The target is a haloacid dehalogenase from Metallibacterium.

Target sequence: MSIPAETGVAASAPCTVLFDFDGVLVRGDSFSHFLWKRFRLQPWRALLLLPTLPLAPVALNRHGRWWLVRWLVRVALLGLDQAQYRVVVESHARVQALRRGAFLRDAVSSLRRHLLRGDRVVIVTGCEEHLARALLDAVGLDDIELVASQLRPGVLGMRSDVHNVGAEKVRQLARHGIAPPWACAYSDAGVDLPILAAAEAAVLVNPDAALRMRMQARLGDRYAEVDWG

Starting minibinder sequence: MSEKEYEELFKDILEVVRKLAEAPPTKENIELFLDNLEAFADLVIKAAKSDGVDFDDEAVEKVVAKHKEANEKVKKALD

Nothing here rests on a binding measurement: every structure and outcome is a computed prediction.

Could you tell me whether E to Y at position 3 is likely to hurt the interaction? In the binder's first helix, E3 hydrogen bonds to target W36 and forms a salt bridge with target R40, resting against both.

Yes, it is predicted to hurt, and the starting design remains the current lead. The candidate cannot be placed reliably on the target. Tyrosine has no negative charge to offer R40, which may explain the loss.

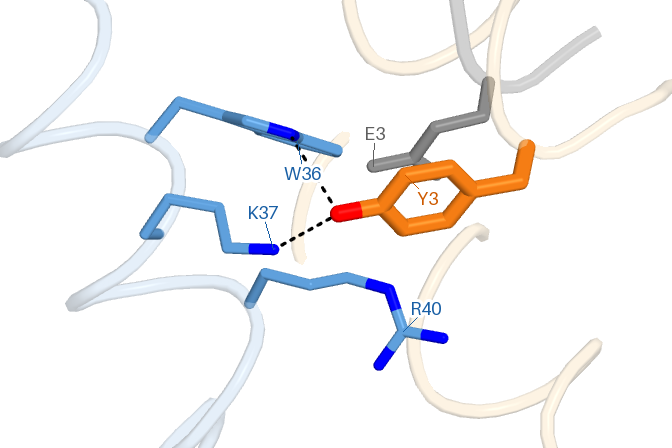
E to Y at position 3, with the old side chain gray, the new one orange, and target W36, K37 and R40 blue. Here and below, any dashes link polar atoms that lie close in one sampled model; only those that persist from model to model count as bonds in the text.

Weaker or stronger: the binder with L to T at position 14 and A to T at position 70? L14, in the first helix, touches target S32, while A70, in the third, touches target L53.

Weaker, by prediction, and no dependable binding arrangement emerges. Threonine is more polar and less suited to a helix than either residue it replaces, so either change could be responsible.

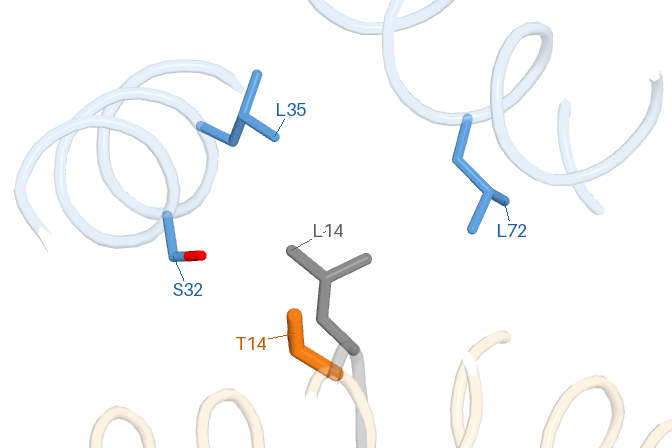
L to T at position 14, overlaid on the current lead's pose, with target S32, L35 and L72.

Would I regret ordering E to F at position 22 with L to P at position 78? At the end of the binder's first helix, E22 pairs with the charge of target R62 and hydrogen bonds to target W66. L78, closing the third helix, lies against target L60.

Probably, since predicted binding gets worse. The new contacts are uncertain, but phenylalanine cannot reproduce glutamate's polar bonds, and proline may fray the helix end. We cannot separate the two effects.

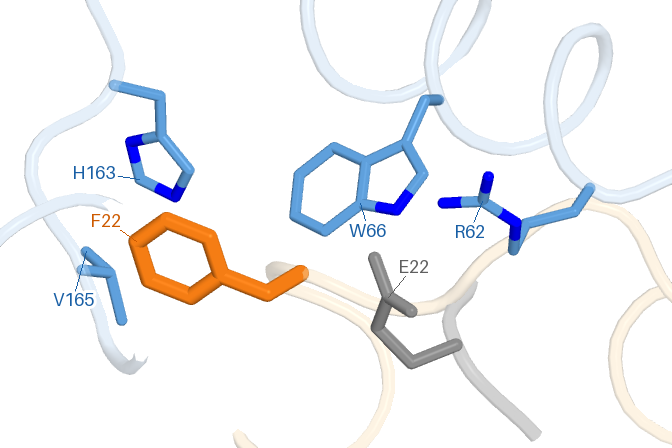
E to F at position 22, overlaid on the current lead's pose, with target R62, W66, H163 and V165.

Does E to R at position 3 strengthen binding? This is again the binder glutamate that meets target W36 and R40.

No, modelled binding gets weaker, with no clear placement on the target. Arginine would bring a positive charge toward R40. Since both a neutral ring and a positive side chain lose here, the negative charge is plausibly what matters.

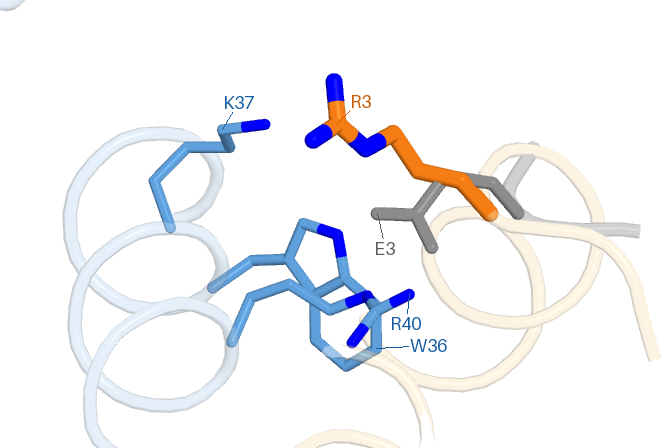
E to R at position 3, overlaid on the current lead's pose, with target W36, K37 and R40.

Is the candidate with F to D at position 33 predicted to be the better binder? F33 extends from the binder's second helix to target A59, R65, L68 and V69.

No, it is predicted to be worse, and where it sits is unresolved. Although target R65 is nearby, the patch is mostly nonpolar. A short, charged aspartate probably leaves space unfilled and is costly to take out of water.

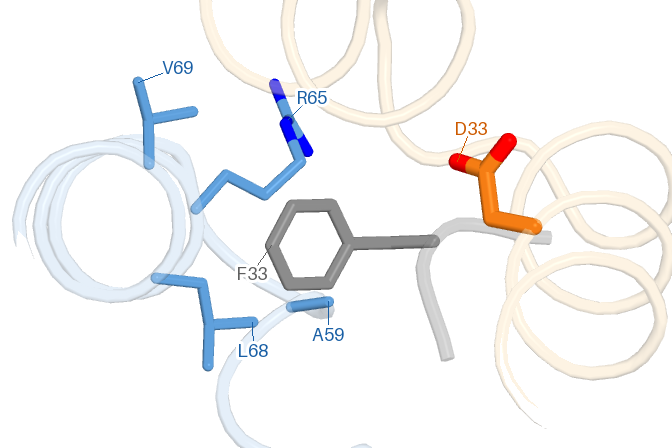
F to D at position 33, with target A59, R65, L68 and V69.

Would you expect E to K at position 7, together with A to E at position 70, to hurt the interaction? First-helix E7 hydrogen bonds to target H33 and leans on target W36, while binder A70 meets target L53.

Yes, the prediction is that they hurt, and it offers no trustworthy pose. Reversing the charge at position 7 may upset its polar contacts, and glutamate at 70 would face a leucine. Either or both could matter.

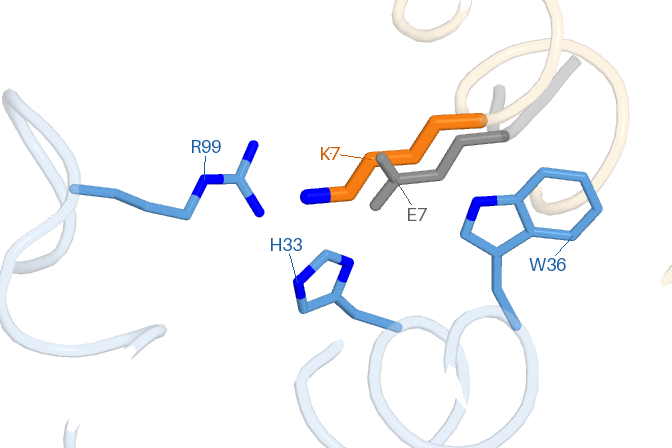
E to K at position 7, overlaid on the current lead's pose, with target H33, W36 and R99.

Weaker or stronger: the binder with S to V at position 50 and F to I at position 55? S50, in the second helix, has no consistent partner on the target, and F55, in the following loop, rests on target P43.

Much stronger, in the prediction, and this candidate becomes the current lead, carrying both changes forward. V50 only grazes target R40, while I55 meets target L47. Along the second helix, binder A41, V44 and I45 gain contact with target L53, L49 and L50, respectively. Meanwhile the backbone of binder L20 and A23 loses its hydrogen bonds to target R65, and binder F40 leaves target F39. The smaller loop residue may let the helix settle against the target's leucines, though neither change can be credited alone.

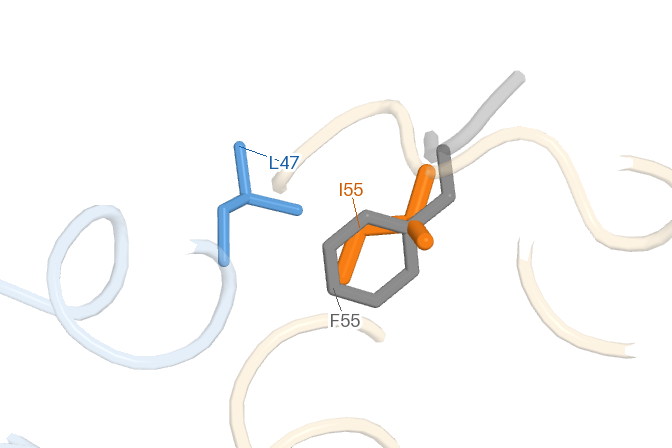
F to I at position 55, with target L47 and the earlier binder overlaid on the new pose.

Is V to A at position 44 something I'd regret ordering? V44, in the binder's second helix, sits among target F39, A46 and L49.

Probably, because computed binding gets far worse. Of those partners, alanine keeps only A46. Elsewhere, binder E7 gains a salt bridge to target R99 and binder F40 regains target F39, but some contacts with target L35 and W36 disappear. Valine's branches seem to fill a hydrophobic space that alanine cannot.

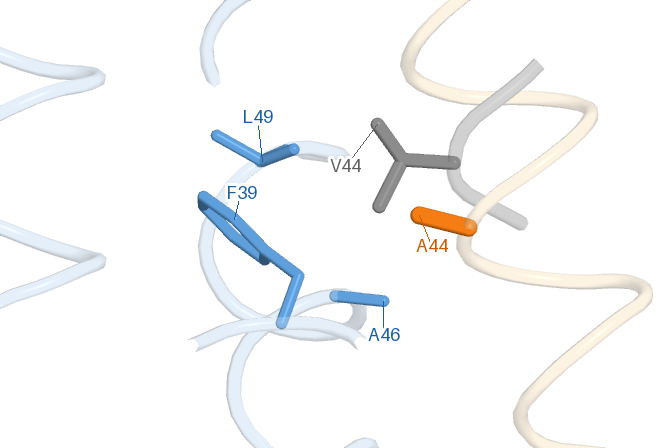
V to A at position 44, with target F39, A46 and L49.

Does V to Y at position 60 strengthen the binder's hold? V60, early in its third helix, touches target L50.

No, predicted binding gets much weaker. Tyrosine still touches L50, but the contacts recently gained by binder A41, V44 and I45 vanish. I45 moves to target L47, and the backbone bonds to target R65 return. The bulky ring may be levering the second helix out of its closer fit.

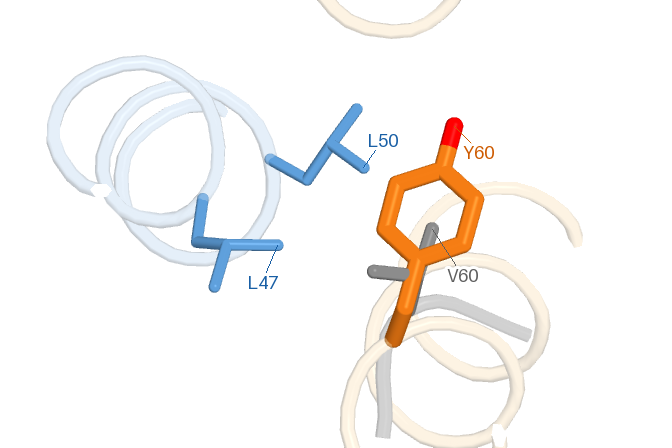
V to Y at position 60, with target L47 and L50 and the earlier binder overlaid on the new pose.

Do K to R at position 11 and E to P at position 38 give the better predicted binder? First-helix K11 lies against target S32 and H33, and second-helix E38 just brushes target L53.

No, this candidate is predicted to be far worse, and its contacts cannot be read with confidence. Arginine preserves the charge, so suspicion falls on proline, which breaks backbone hydrogen bonding in the middle of a helix. That remains an inference, since neither change is tested alone.

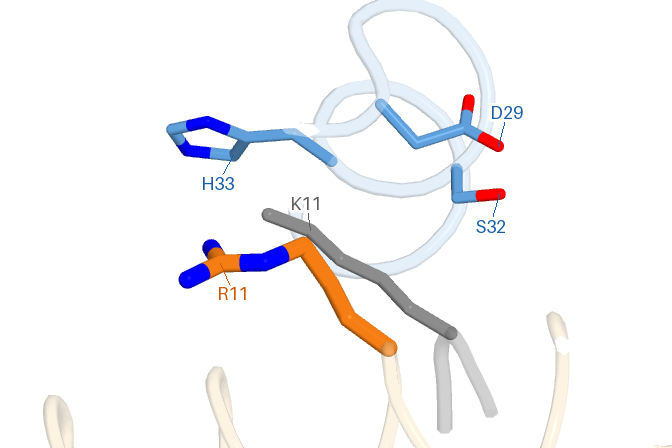
K to R at position 11, with target D29, S32 and H33.

Can you say whether L to D at position 37 and F to Y at position 40 are likely to hurt? Both lie in the binder's second helix, where L37 contacts target L68 and L72, and F40 contacts target L49 and L72.

Yes, they are predicted to hurt badly. The binder adopts a different pose, with D37 lacking a stable partner and Y40 against target L48. Adding a charge and a hydroxyl probably makes this face a poor match for a surface of leucines.

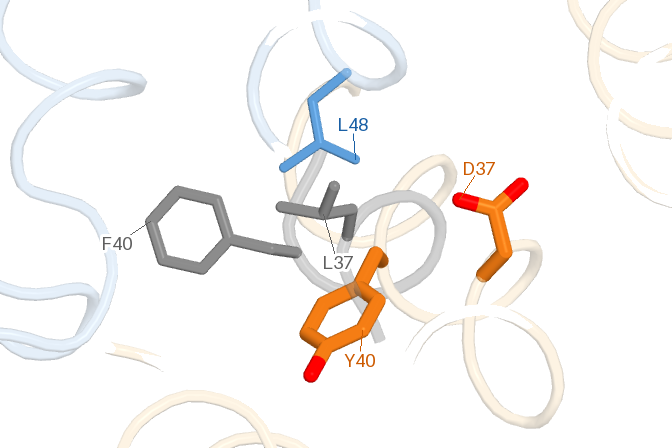
L to D at position 37 and F to Y at position 40, with target L48 and the earlier binder overlaid on the new pose.

Weaker or stronger: the binder with P to G at position 25 and L to V at position 37? P25, in the loop after the first helix, has glancing contact with target R65, while L37 reaches target L68 and L72.

Much weaker, as modelled, with no convincing pose. Glycine may loosen the loop, and valine, though still nonpolar, is shorter and less comfortable in a helix than leucine. The blame cannot be divided between them.

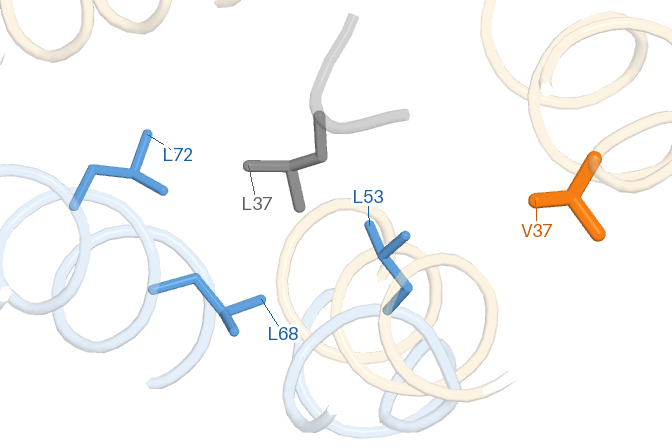
L to V at position 37, overlaid on the current lead's pose, with target L53, L68 and L72.

Would I regret ordering L to F at position 14 with V to A at position 63? In the current lead, L14 only skims target S32, L35 and L72, while third-helix V63 contacts target L50, L53 and P54.

No, predicted binding improves, and both changes pass into the current lead. F14 presses against target L35, V69 and V73, while A63 keeps only target L50. Binder R18 gains a hydrogen bond to target S32 and binder F40 regains target F39, although some packing on target W66 and L68 is lost. The larger ring plausibly fills space that leucine leaves open, but its contribution is not isolated.

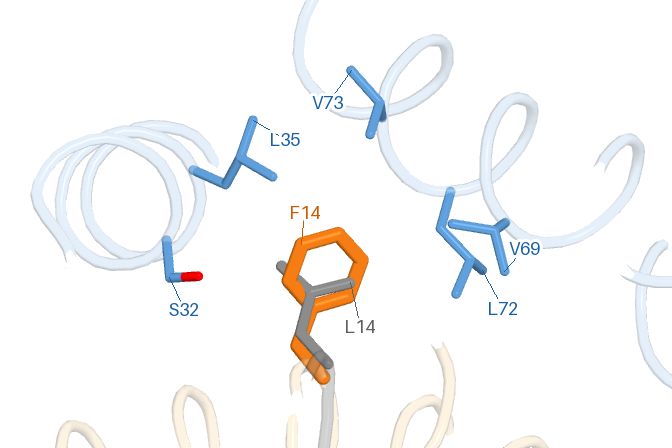
L to F at position 14, with target S32, L35, V69, L72 and V73.

Does H to I at position 67 strengthen binding? H67, in the binder's third helix, rests on target L53 and hydrogen bonds to that residue's backbone.

No, binding is expected to be far weaker, and the candidate finds no settled position. Isoleucine might seem a natural neighbour for leucine, but its side chain cannot hydrogen bond. Histidine may supply a directional anchor on an otherwise greasy surface.

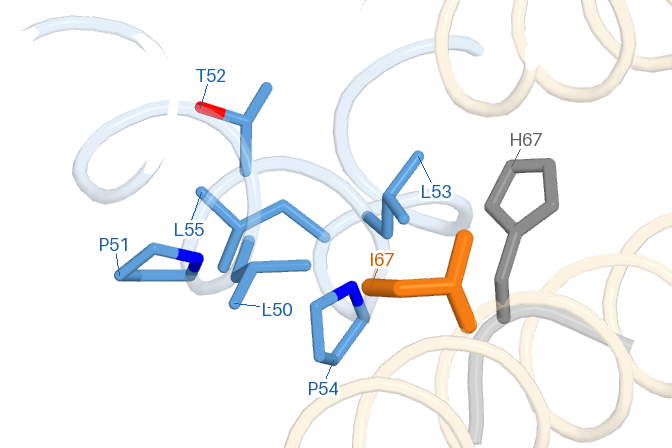
H to I at position 67, overlaid on the current lead's pose, with target residues L50 through L55.

Is the candidate with V to L at position 17 predicted to bind better? V17, in the binder's first helix, makes only light contact with target V69 and L72.

Yes, it is predicted to be better and becomes the current lead. Leucine touches the same residues just as lightly, so its own contacts do not explain the gain. The backbone of binder L20 and A23 again bonds to target R65, while that of binder A47 loses a bond to target R40, suggesting a subtle shift in how the helices sit.

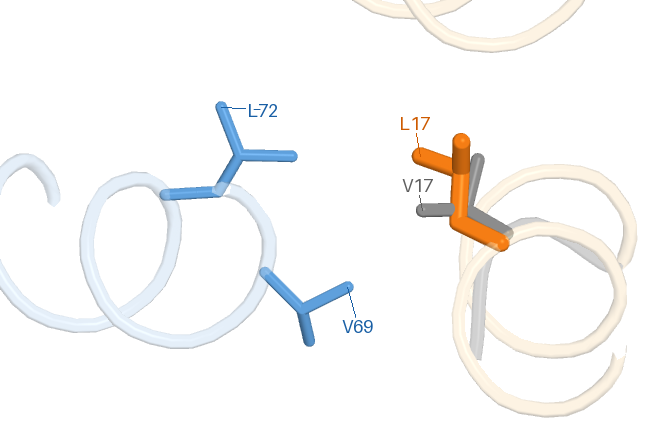
V to L at position 17, with target V69 and L72.

Could you tell me whether F to A at position 14 with E to V at position 38 is likely to hurt? Binder F14 lies against target L35, V69 and V73, and binder E38 hardly reaches target L53.

Yes, the pair is predicted to hurt, so the current lead stands. A14 merely brushes target S32. V38 now rests on target L53, and contacts with target K37 and T52 appear, while binder V60 loses target L50. The gains apparently fail to make up for the missing ring.

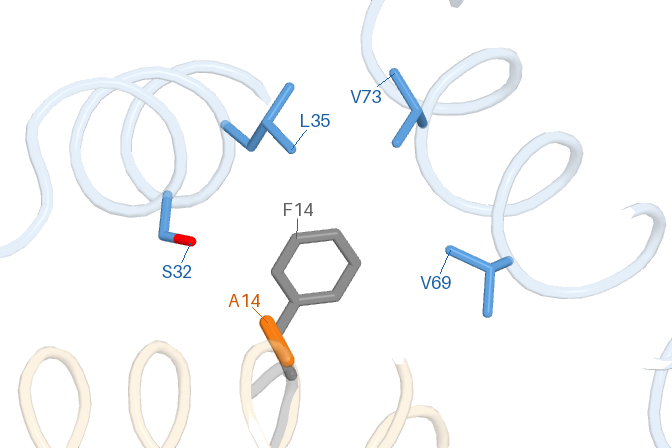
F to A at position 14, with target S32, L35, V69 and V73.

The best design overall carries L to F at position 14, V to L at position 17, S to V at position 50, F to I at position 55 and V to A at position 63. It is predicted to bind far better than the start, with a confidently modelled interface.

Final sequence: MSEKEYEELFKDIFEVLRKLAEAPPTKENIELFLDNLEAFADLVIKAAKVDGVDIDDEAVEKAVAKHKEANEKVKKALD

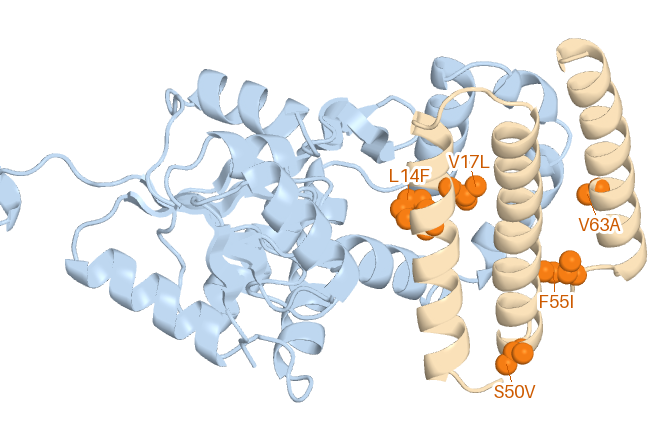
The whole final complex, with the target pale blue, the binder pale orange and the side chains that differ from the start as orange spheres.

So what does this target want? The predictions favor a broad nonpolar face with carefully sized side chains. On the binder, that means aromatic rings at 14, 33 and 40, leucine at 37 and valine at 44, together covering target L35, F39, L49, V69 and L72. They also favor leucine at 17, valine at 50 paired with isoleucine at 55, and compact residues at 60 and 63 beside target L50. The evidence is most direct for positions 17, 33, 44 and 60, each changed alone.

Around that face, the predictions favor specific polar partners: binder E3 for target R40, binder H67 for the backbone of target L53 and, less certainly, binder E7 near target H33 and R99 and binder E22 for target R62. They argue against removing these anchors, putting charges into the nonpolar face, shrinking position 14 or 44, crowding position 60, or placing proline in a helix.